# Substitutions in a minibinder against LigA

The target is the aromatic ring-opening dioxygenase LigA, or possibly one domain of it.

Target sequence: MTVRAGEPFDLARSAAEVAALLTAPLPAAGPAVAEGDPDSGEWRATTGEGFRAVPLWESDDDGDDDPDEAEEAAEARLDALVAELDTRWGPHHRVAVHVALLLKEEGTPVPALFDALLAEDCYGDLSVWGPLPGPGDRWVGVSVGRSDGDAPLVMAAVVSDRPILAPPPPAWL

The site combines helical surface with neighbouring loops. The target's helices contribute H98, L101, L102 and L118, along with the glutamates E71, E75, E105 and E106. Its loops add the aromatic rings of Y123 and W172, the aspartates D121 and D125, and the stretch from R146 to D150. The binder is an 80-residue miniprotein with three helices.

Starting binder sequence: SRRVSFKDVRKAVREFIAEVKEEEEKQGKSPEESLEIYKEMYRGLLEFLDKHMGGGKRVDPDEMYREVMELKKKILKRIQ

The predicted pose of the binder on its target:
């Protein structure tokens, strides 16, 4: 609820918001619900059974910046956040989103956490830590990606009360 | 001209899969032939997505759109 377009990236604030997810209440059941203002395209959070996804930072959408420089800067900011969280929680591992994307477009159900990320065009690999202490074990992930091909970049965080695992490719491959 | 969005790429992938399924039914492929074609399609799509989205690579939706259309053309030609 604290992310606005055009606000500068703040490493300490972002790390604190990710850490706060460890203790956030997570619904035990129910459908995923996206919070935001659909008229403005604002995304504030998506909450579902055992997970919550939130934006941490959004790049400016002024159209004057070189898209390659903007993406490179966003990736460097994500790298800085990941490095900070690595010092707190130990080494992360990566979870690819692209198998979930393939399954979703084919019409095969995917875990609701990935469905929520894909709905917000969060296509970047997740950097994941867990299990971490919370009300039970928790898994936390961060990524940066594009909400649109020429739209602002969005850095997102997710928390789950179960392991964050990419769906496997179909066995018959 | 207008830039391709990632939503356009997602739609192209979805439509590609649907077109392959429709063309296989129209051509009357056997279950064995259909499975091999689906395997080739999914392998190509997985490689395409891994190339463009894996390992923290920068995403270029314009390039992705062109490449998914090329892959679709190859798969549809194989069905014929």
């Amino acid at each position: 609820m604290t992310v606005r377009a055009g606000e500068p990236f703040d490493l300490a604030r972002s790390a604190a918001e990710v850490a706060a997810l460890l203790t956030a209440p997570l619904p035990a059941a129910g459908p995923a619900v996206a919070e935001g203002d659909p008229d403005s395209g604002e995304w504030r959070a998506t909450t579902g059974e055992g997970f919550r996804a939130v934006p941490l930072w959004e790049s400016d959408d002024d159209g004057d910046d070189d898209p390659d420089e903007a993406e490179e800067a966003a990736e460097a900011r994500l790298d800085a956040l990941v490095a900070e969280l690595d010092t707190r929680w130990g080494p992360h591992h990566r979870v690819a989103v692209h198998v979930a994307l393939l399954l979703k477009e084919e019409g095969t159900p995917v875990p609701a956490l990935f469905d929520a990320l894909l709905a917000e065009d969060c296509y970047g690999d997740l950097s994941v830590w867990g299990p971490l202490p919370g009300p039970g074990d928790r898994w936390v992930g961060v990524s940066v990606g594009r909400s649109d091909g020429d739209a602002p970049l969005v850095m997102a965080a997710v928390v789950s009360d179960r392991p964050i695992l990419a769906p496997p490719p179909p066995a018959w491959l | 001209s207008r830039r391709v969005s990632f939503k356009d790429v997602r739609k192209a992938v979805r439509e590609f899969i649907a077109e392959v399924k429709e063309e296989e039914e129209k051509q009357g492929k056997s279950p064995e032939e259909s499975l091999e074609i689906y395997k080739e399609m999914y392998r190509g799509l997985l490689e395409f997505l891994d190339k463009h989205m894996g390992g923290g690579k920068r995403v270029d939706p314009d390039e992705m759109y062109r490449e998914v259309m090329e892959l679709k053309k190859k798969i549809l030609k194989r069905i014929q």

All structures and outcomes described here are computed predictions, and none has been measured in the laboratory. Each trial makes its substitutions in the running best, initially the starting design, and is compared with it.

## The binder's helices and the loop after helix 2

Trial 1 is K21R+L49I, which exchanges one positive side chain for another in helix 1 and moves a hydrophobic branch closer to the backbone in helix 2. The starting design cannot be placed reliably on the target, so none of its residues has contacts we can trust. The variant is predicted to bind worse. Its placement is also uncertain, leaving the loss unexplained.

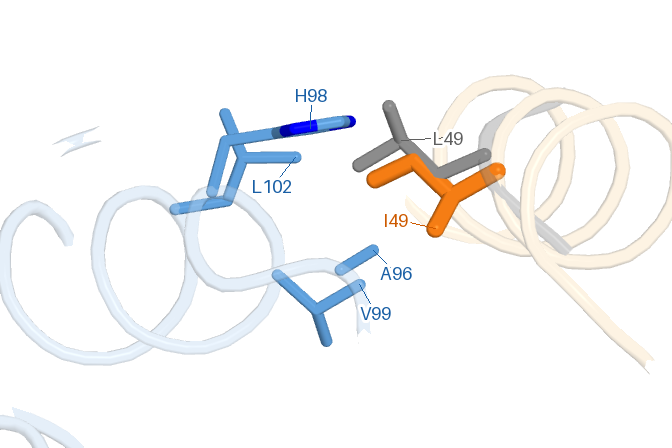
L49I, with the old binder laid onto the new pose, shows the old side chain in gray, the new one in orange and target residues A96, H98, V99 and L102 in blue. Here and below, any dashes link polar atoms that lie close in one sampled model; the text counts only contacts that most of the models share.

Trial 2, R14Q+L49R, removes a positive charge from helix 1 and puts one in place of the same helix 2 leucine. Neither old residue has known partners. Predicted binding is worse, and no dependable pose emerges. Charging a hydrophobic position may be costly, but that cannot be separated from the loss of binder R14.

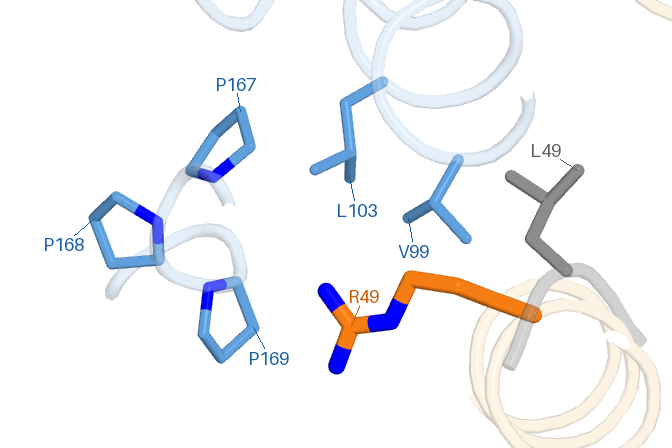
L49R is shown with target V99, L103 and P167 to P169, with the old binder laid onto the new pose.

In trial 3, R10Y+Y42A replaces an arginine with an aromatic ring in helix 1 and cuts a tyrosine back to a methyl group in helix 2, again with no established contacts to start from. The pair is predicted to bind worse. Its docking is too uncertain to suggest why.

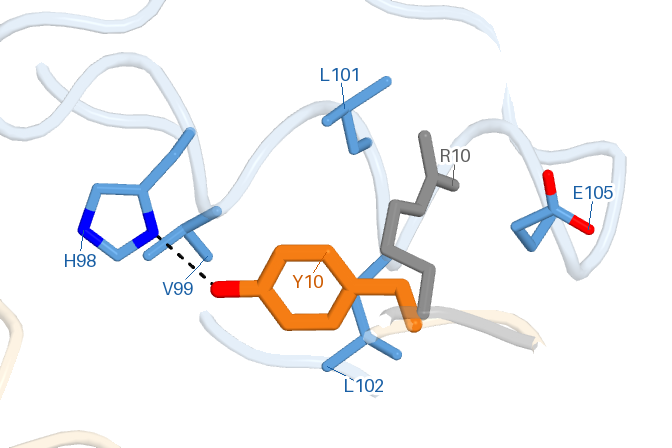
R10Y appears beside target H98, L101, L102 and E105, with the old binder superposed on the new pose.

Trial 4, K21Y+R43V, trades two positive residues of unknown contacts for a tyrosine in helix 1 and a valine in helix 2. The prediction is for worse binding, with the pose still unresolved. Valine generally suits helices less well than arginine does, which could contribute.

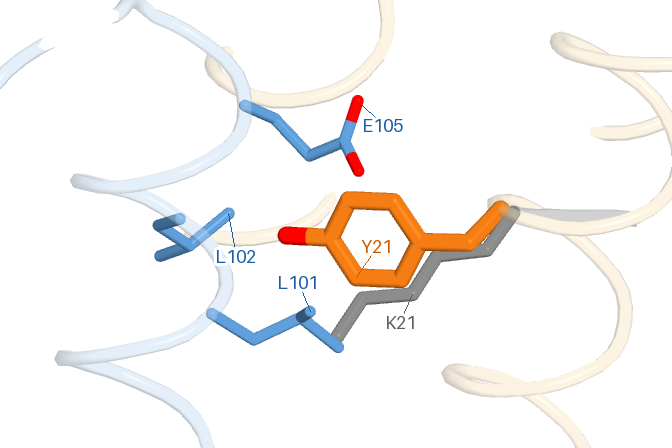
K21Y is drawn with target L101, L102 and E105, with the old binder laid onto the new pose.

Trial 5 makes the single substitution V59P in the loop after helix 2, where the valine has no assignable partner. Predicted binding is about the same. The proline makes no consistent contact with the target, and restricting the backbone here brings no evident benefit, so the valine stays.

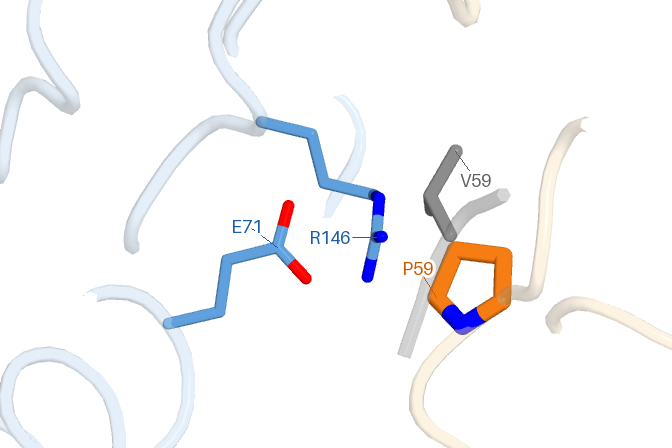
V59P is shown with target E71 and R146.

Trial 6, D8E+E47K, lengthens an acidic side chain in helix 1 and reverses a charge in helix 2, both at positions with undefined contacts. This variant is predicted to bind worse. Added positive charge might seem suited to such an acidic target, but no reliable pose results, and there are no contacts to explain the outcome.

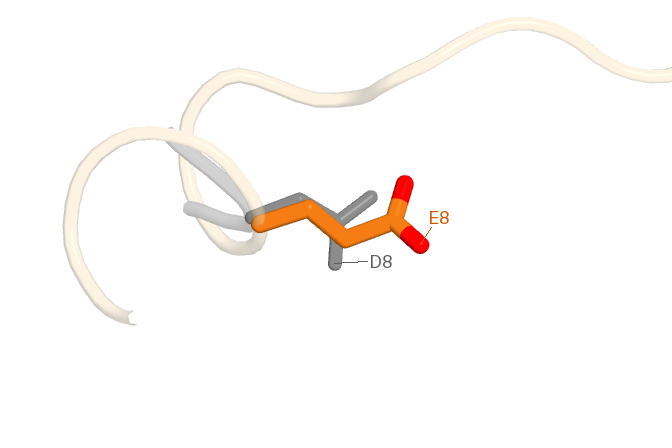
D8E is shown with the old binder laid onto the new pose and no target residue near enough to draw.

In trial 7, R3W+M53Q puts a bulky aromatic near the binder's N terminus and a polar amide at the end of helix 2. What the old residues touch is unknown. Binding is predicted to be worse, and the placement remains doubtful. Either the lost charge or the lost hydrophobic side chain could be responsible.

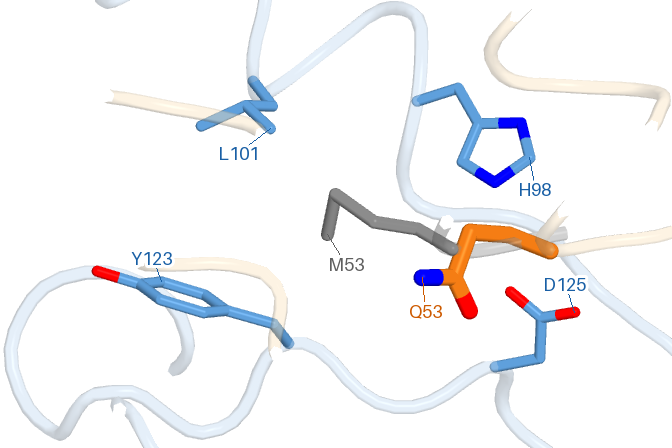
M53Q is drawn with target H98, L101, Y123 and D125.

Trial 8, K7Y, turns a helix 1 lysine with no established partner into a tyrosine. Predicted binding is essentially unchanged, and the substitution is not kept. Since the binder still has no settled position, this says little about what the target prefers here.

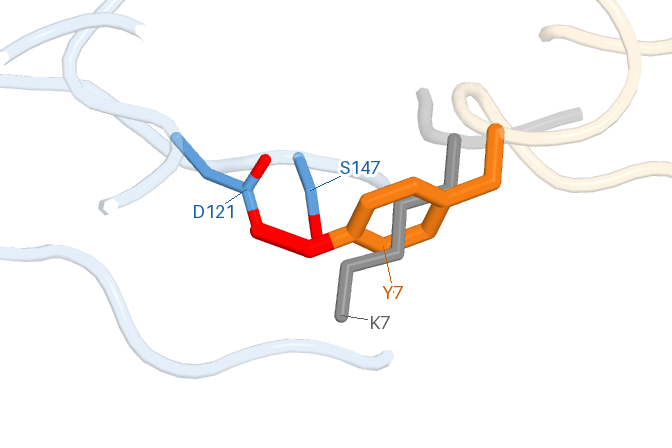
K7Y appears with target D121 and S147.

Trial 9 changes binder L49 alone, with L49E putting an acid in place of a leucine whose contacts are undefined. The variant is predicted to bind worse and gives no trustworthy pose. Isoleucine, arginine and glutamate here have all accompanied a loss, which suggests a preference for leucine, although only glutamate is tested in isolation.

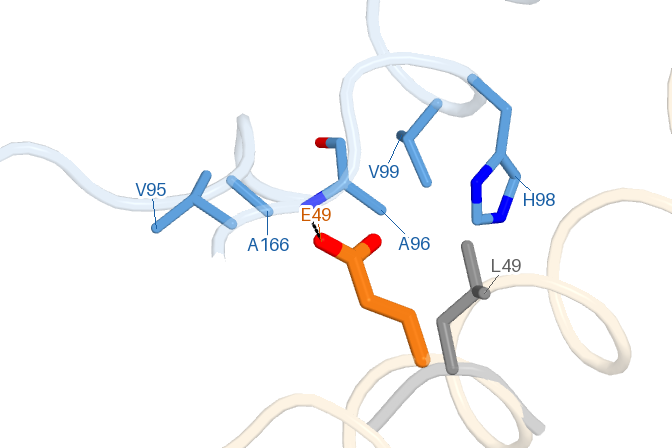
L49E is shown with target V95, A96, H98 and V99, with the old binder superposed on the new pose.

Trial 10, K39W+G56Y, introduces aromatic rings in helix 2 and the following loop, replacing residues with no known partners. Worse binding is predicted. The loop may need the flexibility of glycine, but with the docking unresolved that is only a guess. The starting design remains the running best.

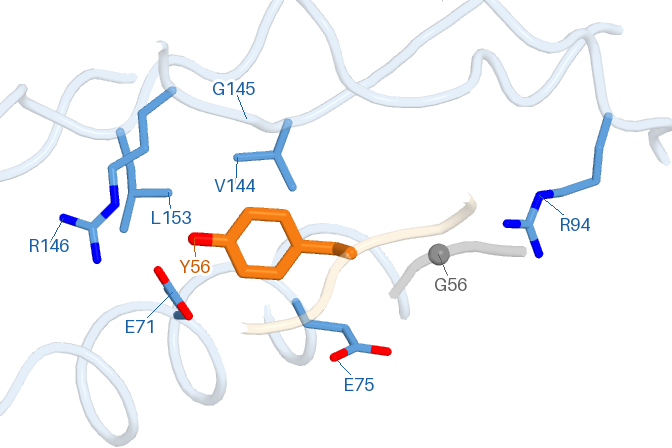
G56Y is drawn with target residues including E71, E75, R94 and R146.

## Around the target's L101 and L102

Trial 11, Y42M+P61F, replaces a helix 2 tyrosine with methionine and a proline at the start of helix 3 with phenylalanine. Neither old residue has a defined contact. This design is predicted to bind far better and becomes the running best, carrying both substitutions forward.

The binder now has a well-defined pose. Its M42 lies against target L102, E106 and W172, while its F61 only grazes target E71 and R146. A flexible, nonpolar methionine plausibly fits between the leucine and tryptophan more easily than a rigid tyrosine. Removing the proline could also change how helix 3 begins, however, so neither substitution can take the credit alone.

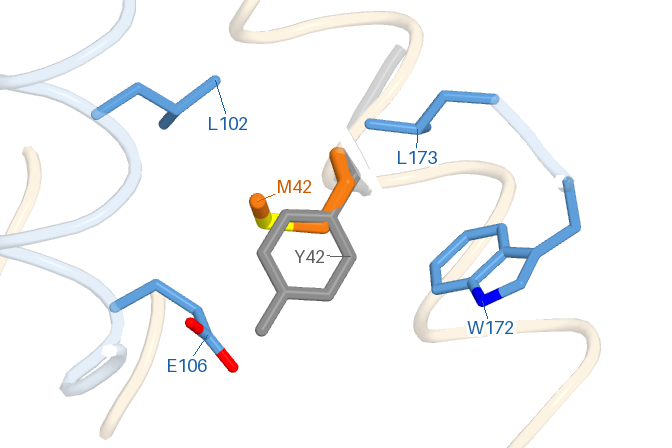
Y42M is shown with target L102, E106, W172 and L173.

Trial 12 is F6K+R10N, both in helix 1. Binder F6 rests against target L101 and Y123. Binder R10 lies along target L101 and E105, forms a salt bridge with that glutamate and hydrogen-bonds to the backbone of target L118. Predicted binding is far worse, and the reliable pose disappears. The likely cause is that the pair puts a charge onto a hydrophobic patch while removing the arginine's reach and charge, though their shares are unknown.

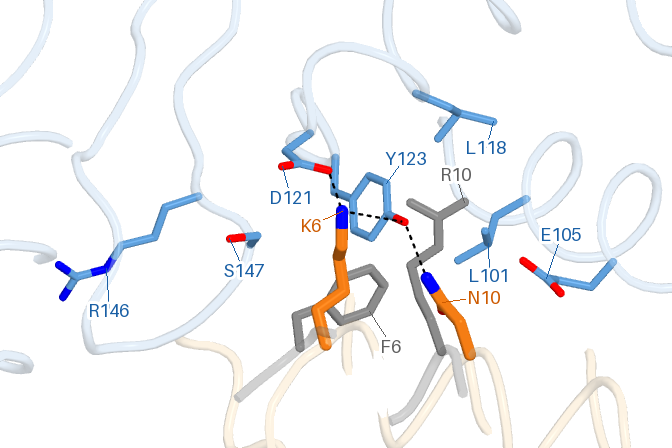
F6K+R10N is drawn with target residues including L101, E105, L118 and Y123.

Trial 13, V13L, adds one carbon to a helix 1 side chain that just brushes target E105. The result is predicted to bind far better, and V13L joins the running best. The leucine now sits against target E105, and contacts appear elsewhere: binder F6 with target D121, binder M53 with target L101, and binder F61 with target Y123. Leucine reaches farther than valine and favors a helix more, so it may help the whole binding face seat more closely. Here the gain belongs to a single substitution.

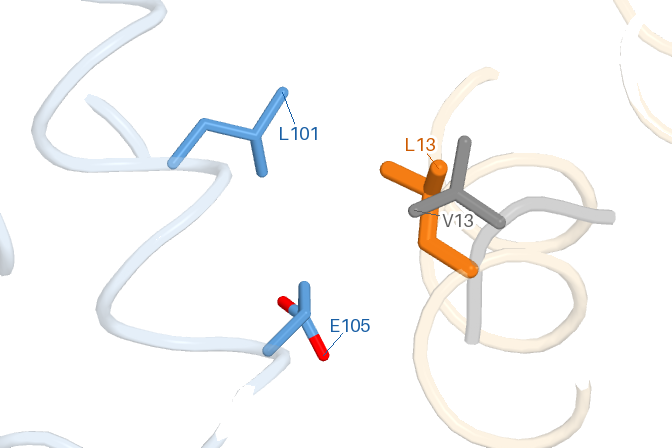
V13L appears beside target L101 and E105.

## The acidic rim and the surface it borders

Trial 14 is F48I+R58S. Binder F48, in helix 2, has no persistent contact with the target. Binder R58, in the loop, touches target D68 and E71, makes a salt bridge with the former and hydrogen-bonds through its backbone to target E75. The variant is predicted to bind better, and both substitutions enter the running best.

Binder I48 likewise has no lasting target contact. Binder S58 keeps the contact with target E71 and the backbone bond to target E75 but gives up the salt bridge, which thus appears dispensable. The contacts do not explain the gain, which might come from the loop's shape or the binder's internal packing.

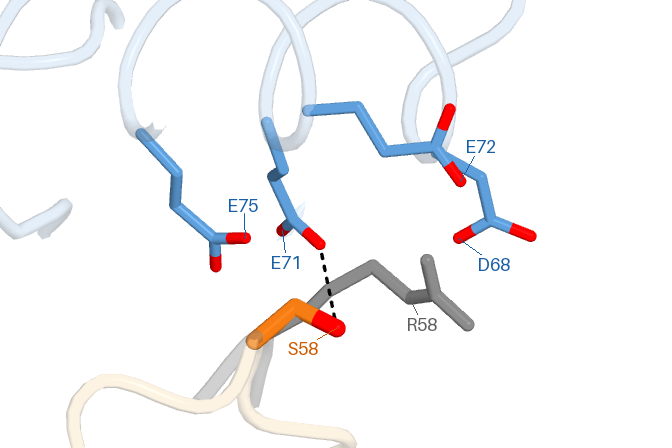
R58S is shown with target D68, E71, E72 and E75.

Trial 15, F6I, changes a phenylalanine that now contacts target L101, L118, D121, Y123 and S147, with a hydrogen bond between its backbone and that of the serine. Predicted binding is about the same, so the running best keeps F6. The isoleucine retains all of these interactions except the one with target L118. Elsewhere, binder L13 and M53 lose touch with target L101, binder F61 gains target S147, and binder R10 is no longer close to the like charge of target K104. These shifts may offset one another, and an aromatic ring seems unnecessary at binder position 6.

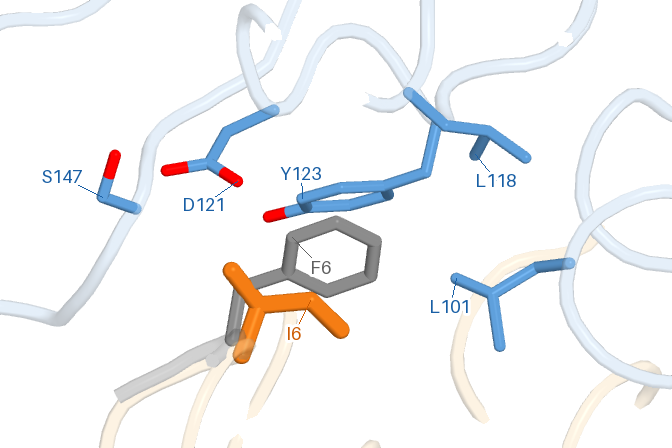
F6I is drawn with target L101, L118, D121, Y123 and S147.

In trial 16, R14F+F61V replaces a helix 1 arginine that forms a salt bridge with target E105 and a helix 3 phenylalanine that leans on target Y123 and D148. Far worse binding is predicted. Binder F14 only skims the glutamate, and binder V61 makes no sustained contact. Binder F6 also loses target L101, L118 and D121, although binder R10 gains target Y123. Losing a charge pair and a large hydrophobic contact together probably unsettles the surrounding interface.

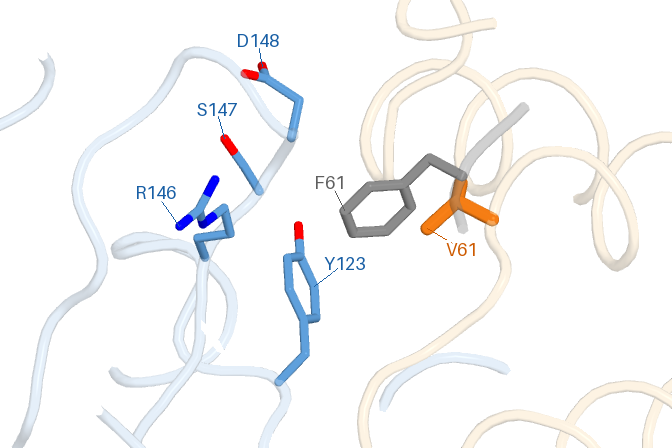
F61V appears with target Y123, R146, S147 and D148.

Trial 17 is L45R+G54F. Binder L45, in helix 2, sits against target L102, while binder G54, in the loop, lightly touches target H98 and D125. The pair is predicted to bind far worse. The new phenylalanine contacts target A96, H98 and D125, but the arginine hardly reaches target L102 and E105. Binder R14 gains packing against target E105, while binder R3 loses its packing against target D150 and binder L13 loses target L101. A charge beside the target's leucines is a plausible cost, as is the loss of a flexible glycine where helix 2 ends.

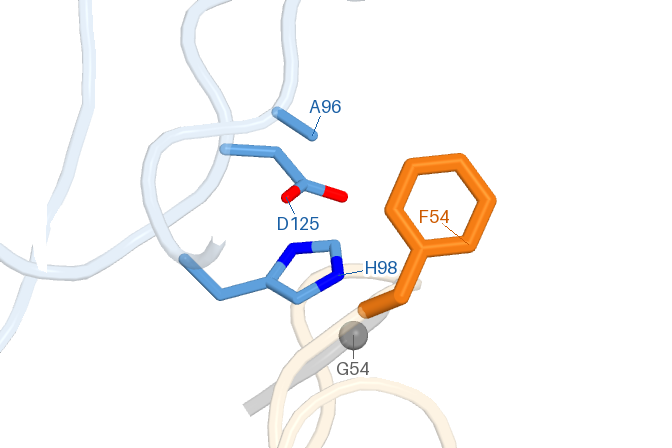
G54F is shown with target A96, H98 and D125.

Trial 18, R3D+R14P, changes two binder arginines: R3 lies against target G149 and D150 and forms a salt bridge with the latter, and R14 pairs with target E105. The prediction is for far worse binding. Binder D3 now brings a negative charge close to target D150. Binder P14 touches target E105 without a salt bridge, and binder L13 loses target L101. Charge repulsion, lost salt bridges and a proline within helix 1 could all contribute.

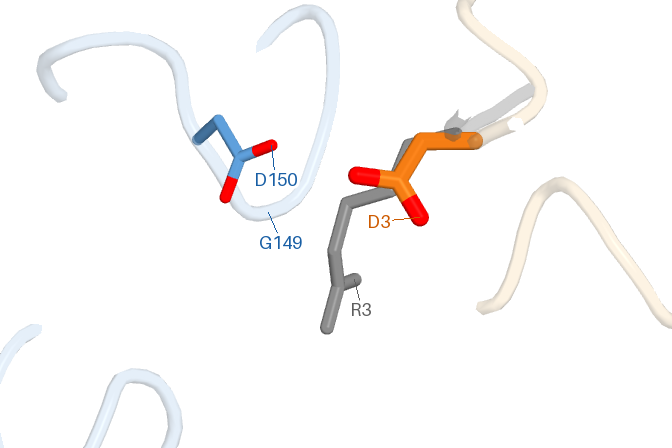
R3D is drawn with target G149 and D150.

## The interface as a whole

The best design overall comes from trial 14 and carries V13L+Y42M+F48I+R58S+P61F. It is predicted to bind far better than the start, with a confidently modelled interface.

Final binder sequence: SRRVSFKDVRKALREFIAEVKEEEEKQGKSPEESLEIYKEMMRGLLEILDKHMGGGKSVDFDEMYREVMELKKKILKRIQ

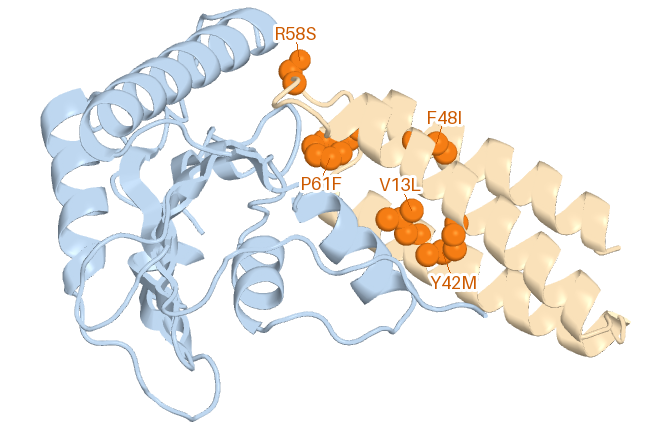
The final complex shows the target in pale blue, the binder in pale orange and the side chains that differ from the start as orange spheres.

The predictions favor a hydrophobic face over target L101, L102 and Y123. On the binder's helix 1, that means phenylalanine or isoleucine at position 6 and leucine at 13, the best-isolated preference in the series. On helix 2, binder M42, L45, L46 and L49 gather around target L102, and binder M53 reaches target H98, L101 and Y123. Binder V59 and F61 also cover that tyrosine, while binder Y38, K39 and M42 meet target W172.

Around this face, the predictions favor arginines at binder position 3 for target D150, and at 10 and 14 for target E105. Hydrogen bonds join binder Y38 to target E106, binder D50 to target H98, and the backbones of binder G55 and S58 to target D125 and E75, respectively. A small serine is enough at position 58. Many of these preferences rest on modelled contacts or paired substitutions, so their individual weights are uncertain. With that limit, the predictions argue against charges at binder positions 6, 45 and 49, a smaller side chain at 61, bulky replacements for the loop glycines, proline within helix 1, and removing or reversing the positive charges that face target E105 and D150.